Scientist: An arginine stands on one strand of our target, a DUF503 domain-containing protein from Actinomycetota, beside a largely nonpolar surface.

The target is: MSTGFIGIISLEVRLPGSATLKDRRSALAKIRHGLQERYGAAVAEVGSLDTPSHAQLTAALVQQTAQACDQRVAELERWLEERDVDVTVTQIRTITPEDLA

The starting minibinder is: SEAVLASIDAQTGNLDALEAAEKDPRDKELISQMKQGLQQLKALLKERAGAGGEEAEEIRKEILGVAETLFDLLFQTKNNNAVAAVVIVFNKML

Computed backbone of the complex, before any changes:
Amino acid sequence: MSTGFIGIISLEVRLPGSATLKDRRSALAKIRHGLQERYGAAVAEVGSLDTPSHAQLTAALVQQTAQACDQRVAELERWLEERDVDVTVTQIRTITPEDLA
Amino acid sequence: SEAVLASIDAQTGNLDALEAAEKDPRDKELISQMKQGLQQLKALLKERAGAGGEEAEEIRKEILGVAETLFDLLFQTKNNNAVAAVVIVFNKML
Repeated sequence: MSTGFIGIISLEVRLPGSATLKDRRSALAKIRHGLQERYGAAVAEVGSLDTPSHAQLTAALVQQTAQACDQRVAELERWLEERDVDVTVTQIRTITPEDLA
Repeated sequence: SEAVLASIDAQTGNLDALEAAEKDPRDKELISQMKQGLQQLKALLKERAGAGGEEAEEIRKEILGVAETLFDLLFQTKNNNAVAAVVIVFNKML
């Protein structure tokens, strides 16, 4: 019996026009909301918290099958490439509980 | 690793806040169980660090069981911020 799969996507966001942490928060909110609404992704900020021009995000996709997870990751990646924001996918992992033990 | 244990502490604090703010009683309970799962993980990881051989293998199986429980909780909850908190810990473990 499968417990399902989690896709973990690591993102680096460059915000060259962001001069303040408020500007940074606004730009990241658009990315977070887009990923959440379009793909049901859980998104958290994980680094570069005091750098207005840069952010590190982690997005998570929770799916019943590896195939569904891989498809959602690919769609998410394509959507990010189409944005006006400089976002780089630095790592993609699809994991099961065995990977954590 | 100290980084993983610190991450568990940080994300448990985050889950405390998310649980308090969560309006759906079912998701509130799921977040509570996620916190319990993360605390079980923390204890097992500390125990494994001091173990070897057969004892370490038994602890690994217990870690697998907790991980399976956490996955199941993540599939049940609709609170995306809680999912993200637990996944941050998972990513540190990898």

Colleague: Binder helices 3 and 4 cover that surface, with helix 4 reaching the arginine, R93. Every structure and every effect on binding here is predicted by computer, not measured. Each variant is compared with the reference, the best design so far.

Scientist: Take V to S at position 83 and M to F at position 93. In helix 4, V83 touches target A42 and M93 touches target L100.

Colleague: The variant underperforms in silico. F93 still meets L100, but serine only grazes A42, and binder L94 loses target D99 and L100. Thinner nonpolar packing may be responsible.

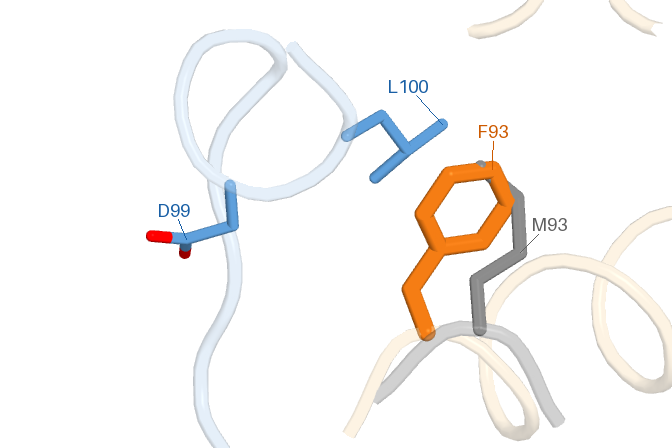
M to F at position 93 near target D99 and L100, with the old side chain gray, the new one orange and target residues blue. The close-ups each come from a single predicted structure, whose polar contacts are dashed; the description keeps to bonds found in a majority of the models.

Scientist: What about M to F at position 93 with I to Y at position 88, where isoleucine rests against target V46?

Colleague: That underperforms badly in silico. F93 keeps L100, while Y88 finds no stable partner. Tyrosine may be too bulky to replace isoleucine against the strand.

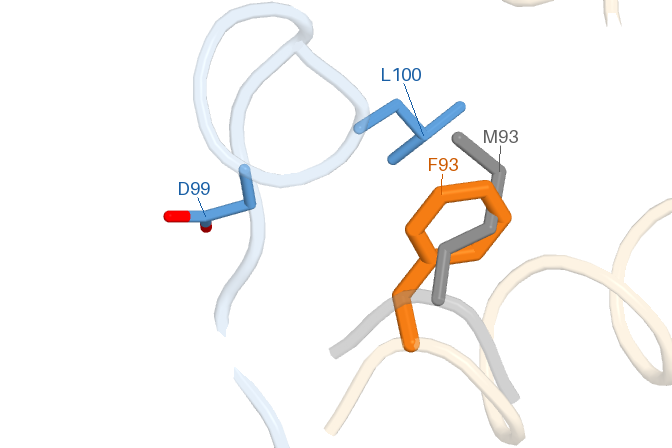
M to F at position 93 near target D99 and L100, with the old binder superposed on the new pose.

Scientist: And N to W at position 80 with M to V at position 93? The originals touch target A42 and L100, respectively.

Colleague: In silico, the pair underperforms. Both new residues keep those partners, so the contacts don't explain it.

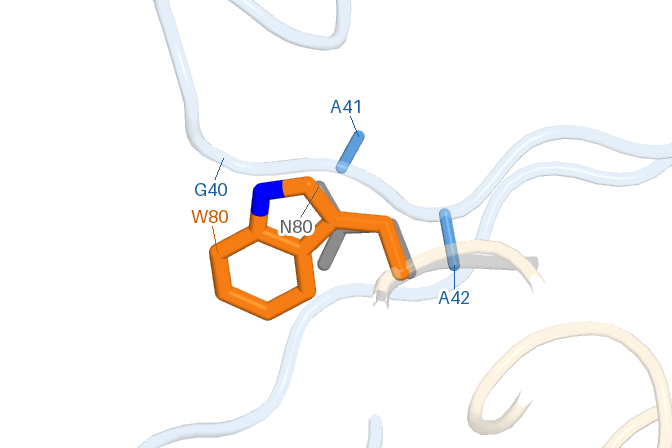
N to W at position 80 near target G40, A41 and A42.

Scientist: In helix 3, consider A to L at position 67 and F to L at position 71. A67 touches target P97 and L100, and F71 touches target I6, I95, T96 and P97.

Colleague: It matches the reference in silico, and isn't kept. L67 adds target A101, while L71 trades I95 and T96 for target G4 and V62. Gains and losses may cancel.

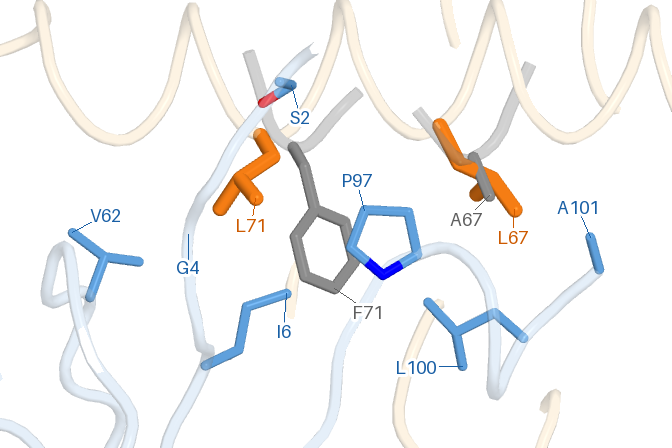
A to L at position 67 and F to L at position 71 near target I6, V62, P97 and A101.

Scientist: How about L to D at position 64 and N to D at position 80? L64 lies against target P97 and E98, and N80 against target A42.

Colleague: This underperforms by a wide margin in silico. D80 stays on A42. D64 hydrogen-bonds to the E98 backbone but loses leucine's packing, and placing an acid beside a glutamate is probably costly.

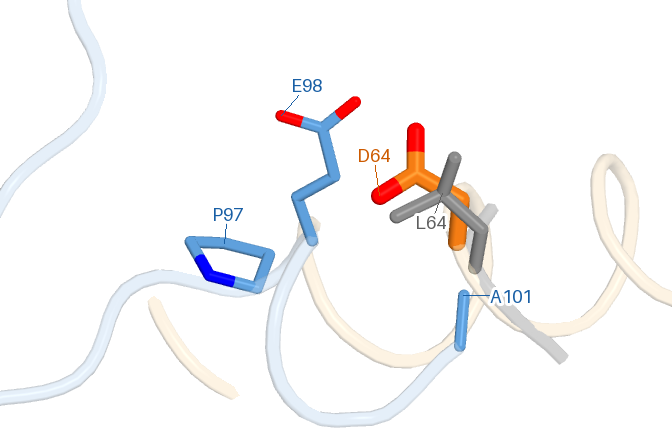
L to D at position 64 near target P97, E98 and A101.

Scientist: Suppose we make L to I at position 74 and F to L at position 75. L74 just brushes target I6 and V62, while F75 covers target G4, V62 and Q63.

Colleague: The two designs are about level in silico, so the reference stays. I74 settles against I6 and V62, perhaps compensating for L75, which keeps only V62.

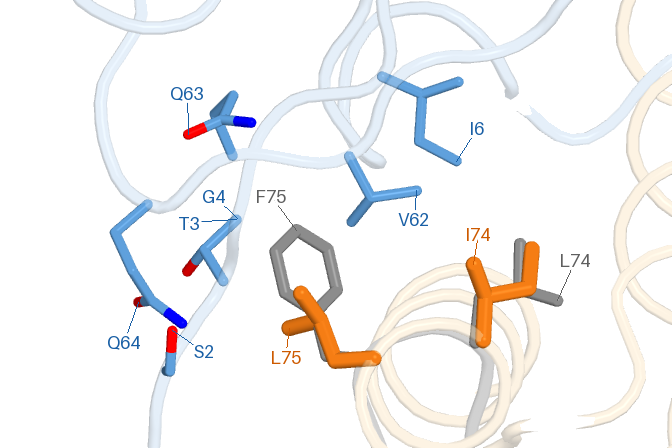
L to I at position 74 and F to L at position 75 near target G4, I6, V62 and Q63.

Scientist: What of I to N at position 88 and N to L at position 91? I88 meets target V46, and N91 touches target I8 and hydrogen-bonds to target R93.

Colleague: The variant underperforms in silico. N88 has no lasting contact, and L91 keeps I8 but cannot hydrogen-bond through its side chain. Each position seems to get the opposite of the polarity it needs.

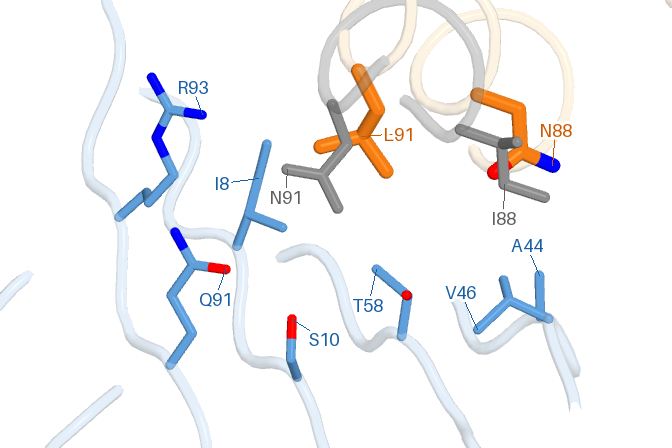
I to N at position 88 and N to L at position 91 near target I8, V46 and R93.

Scientist: Binder E68 touches target P97 and sits near the like charge of target E98, while V83 touches target A42. What do E to R at position 68 and V to H at position 83 do?

Colleague: They underperform heavily in silico, although R68 forms a salt bridge with E98 and reaches target T3. H83 stays on A42, but binder A84 loses it. Histidine may crowd that spot, and an exposed salt bridge often yields little.

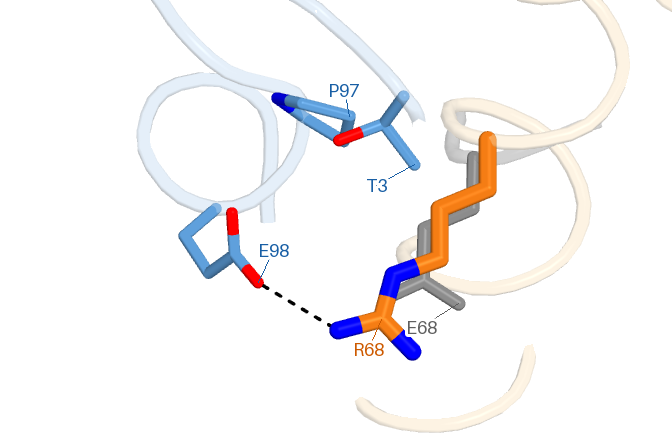
E to R at position 68 near target T3, P97 and E98.

Scientist: Consider F to Y at position 90 and L to F at position 94. F90 lies on target I6, I95 and L100, and the terminal L94 on target R93, I95, D99 and L100.

Colleague: In silico, that greatly underperforms. Y90 keeps the same partners, but F94 loses L100. The added hydroxyl may also be poorly accommodated among nonpolar side chains.

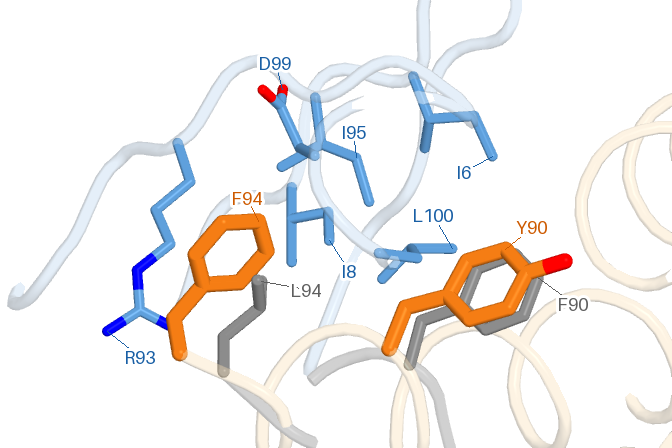
F to Y at position 90 and L to F at position 94 near target I6, I95, D99 and L100.

Scientist: And F to Y at position 71 with L to K at position 74? F71 sits among target I6, I95, T96 and P97, and L74 skims target I6 and V62.

Colleague: It underperforms severely in silico, and the binder cannot be placed reliably. With no contacts to read, I can only suspect that this nonpolar patch resists a hydroxyl and a charge.

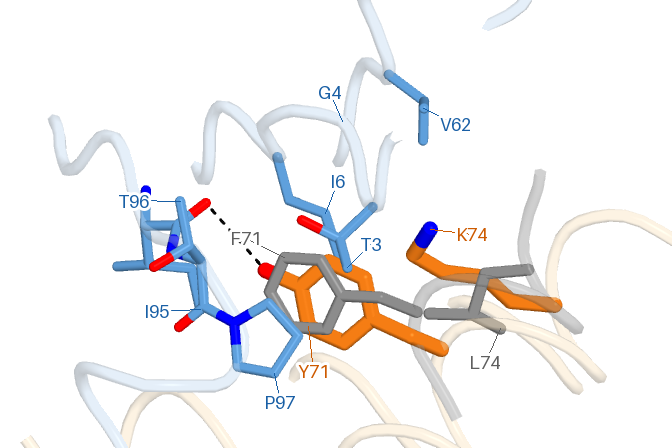
F to Y at position 71 and L to K at position 74 near target I6, V62, I95 and P97.

Scientist: What if F to Y at position 71, in that same patch, comes with E to D at position 68, which touches target P97?

Colleague: Again it underperforms sharply in silico. D68 keeps P97, and Y71 hydrogen-bonds to the backbone of target G4, F5, I6 and I95, while binder A67 loses P97. Those bonds may not repay burying the hydroxyl, though D68 could also contribute.

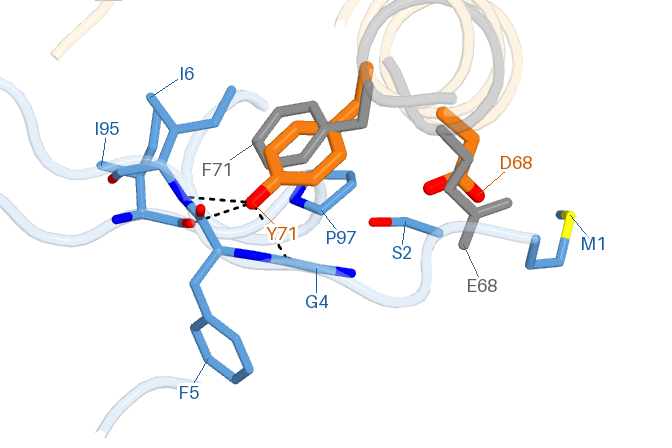
F to Y at position 71 and E to D at position 68 near target G4, F5, I6, I95 and P97.

Scientist: Take D to S at position 72 and F to L at position 75. D72 has no regular partner, and F75 touches target G4, V62 and Q63.

Colleague: This outperforms in silico and becomes the reference. S72 grazes target T3, and L75 holds V62 and Q63. Binder F71 gains target F5, and L74 gains V62. Smaller side chains may let helix 3 seat better, though leucine at 75 brought no gain in its earlier pairing.

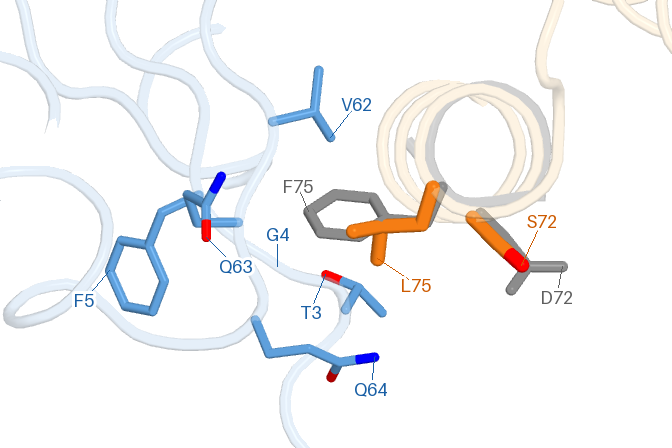
D to S at position 72 and F to L at position 75 near target T3, V62 and Q63.

Scientist: From there, what about A to Y at position 67 and E to D at position 68? A67 touches target P97 and L100, and E68 now touches target T3 and P97.

Colleague: It underperforms by a long way in silico. Y67 reaches target A101 and hydrogen-bonds to the L100 backbone, but binder R60 and I63 lose A101, and D68 loses T3. The ring may displace the target's tail, although both variants with D68 fare badly.

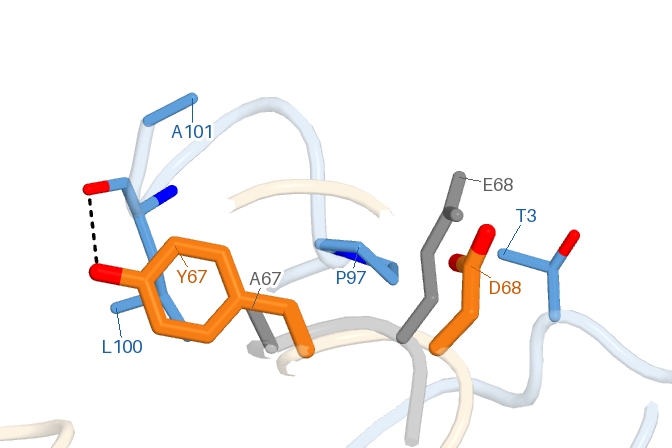
A to Y at position 67 and E to D at position 68 near target T3, P97, L100 and A101.

Scientist: How do N to D at position 81 and N to E at position 91 fare? N81 brushes target V43, while N91 touches target I8 and hydrogen-bonds to target R93.

Colleague: They outperform the reference in silico, and both are carried forward. D81 only skims target R32. E91 forms a salt bridge with R93 and hydrogen-bonds to target T58. That pairing of charges is the likelier cause, though it isn't isolated.

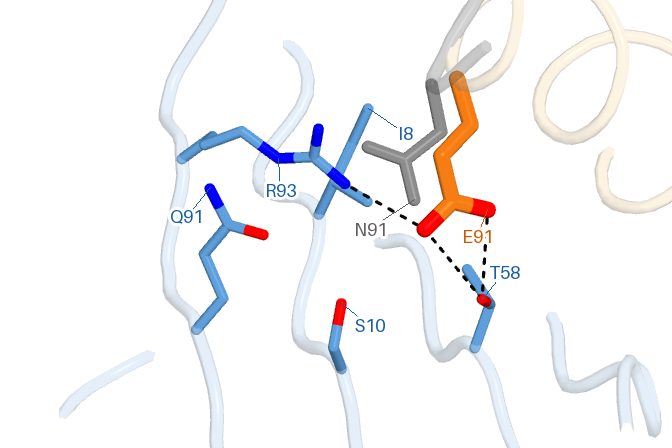
N to E at position 91 near target I8, T58 and R93.

Scientist: And E to K at position 68 with L to F at position 75? E68 meets target T3 and P97, and L75 meets target V62, Q63 and Q64.

Colleague: The combination underperforms in silico. K68 loses T3 without pairing with target E98. F75 trades Q64 for target G4, and binder L74 loses V62, so the ring may loosen its neighbor's fit.

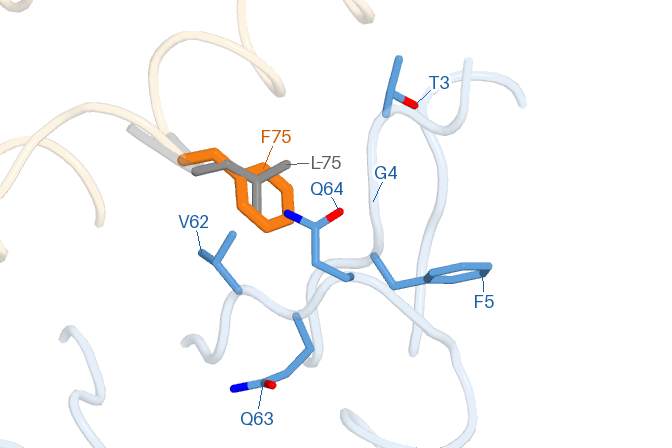
L to F at position 75 near target G4, V62, Q63 and Q64.

Scientist: What about R to M at position 48 and E to L at position 91? R48, in helix 2, hydrogen-bonds to the backbone of target A101, and E91 engages target T58 and R93.

Colleague: In silico, it underperforms. M48 makes no sustained contact, and L91 touches target I8 and T58 without the salt bridge. Losing either polar anchor could explain it.

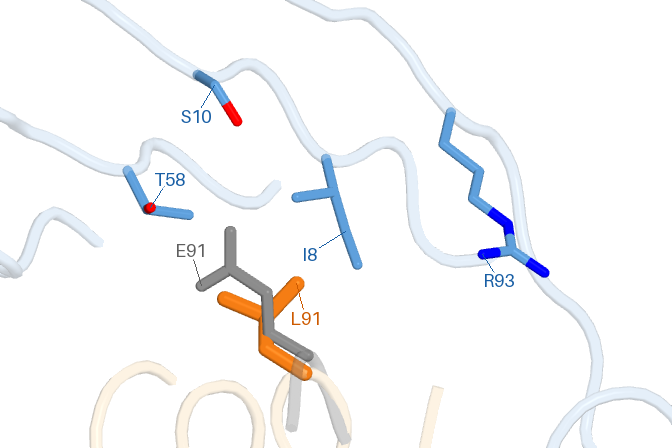
E to L at position 91 near target I8, T58 and R93.

Scientist: Consider F to W at position 71 and M to V at position 93. F71 now spans target T3 through I6, I95 through P97, and L100, which M93 also touches.

Colleague: That underperforms in silico. W71 hydrogen-bonds to the target G4 backbone but loses F5, and V93 keeps L100. Tryptophan may be oversized, but V93 also appeared in an earlier losing variant.

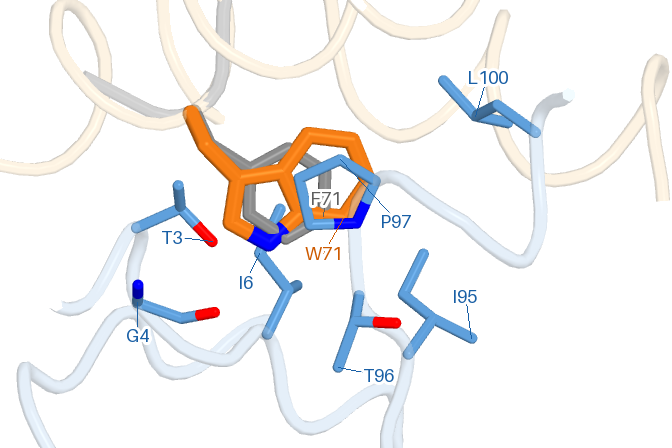
F to W at position 71 near target G4, I6, I95 and P97.

Scientist: Which design comes out best?

Colleague: The one with D to S at position 72, F to L at position 75, N to D at position 81 and N to E at position 91. It far outperforms the start in silico, with a confidently predicted interface.

Its sequence is: SEAVLASIDAQTGNLDALEAAEKDPRDKELISQMKQGLQQLKALLKERAGAGGEEAEEIRKEILGVAETLFSLLLQTKNNDAVAAVVIVFEKML

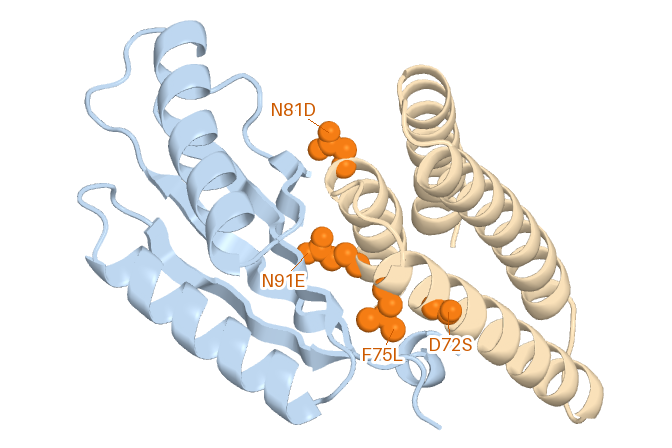
The final complex, with the target pale blue, the binder pale orange and the side chains that differ from the start as orange spheres.

Scientist: So what does this target want?

Colleague: The predictions favor a nonpolar center: binder F71 and F90 around target I6 and I95, leucines at 74 and 75 on target V62, and V83, V87 and I88 along the strands. Binder L64, A67, M93 and L94 cover the target's C-terminal helix. At the edges, they favor glutamate at 91 facing target R93 and T58, a small residue at 72, and keeping binder R48 and E68.

Most substitutions came in pairs, so individual blame is uncertain. Still, the predictions argue against tyrosine at 67, 71, 88 or 90, and against polar or charged replacements at 64, 74, 83 or 88, even where a new hydrogen bond appears.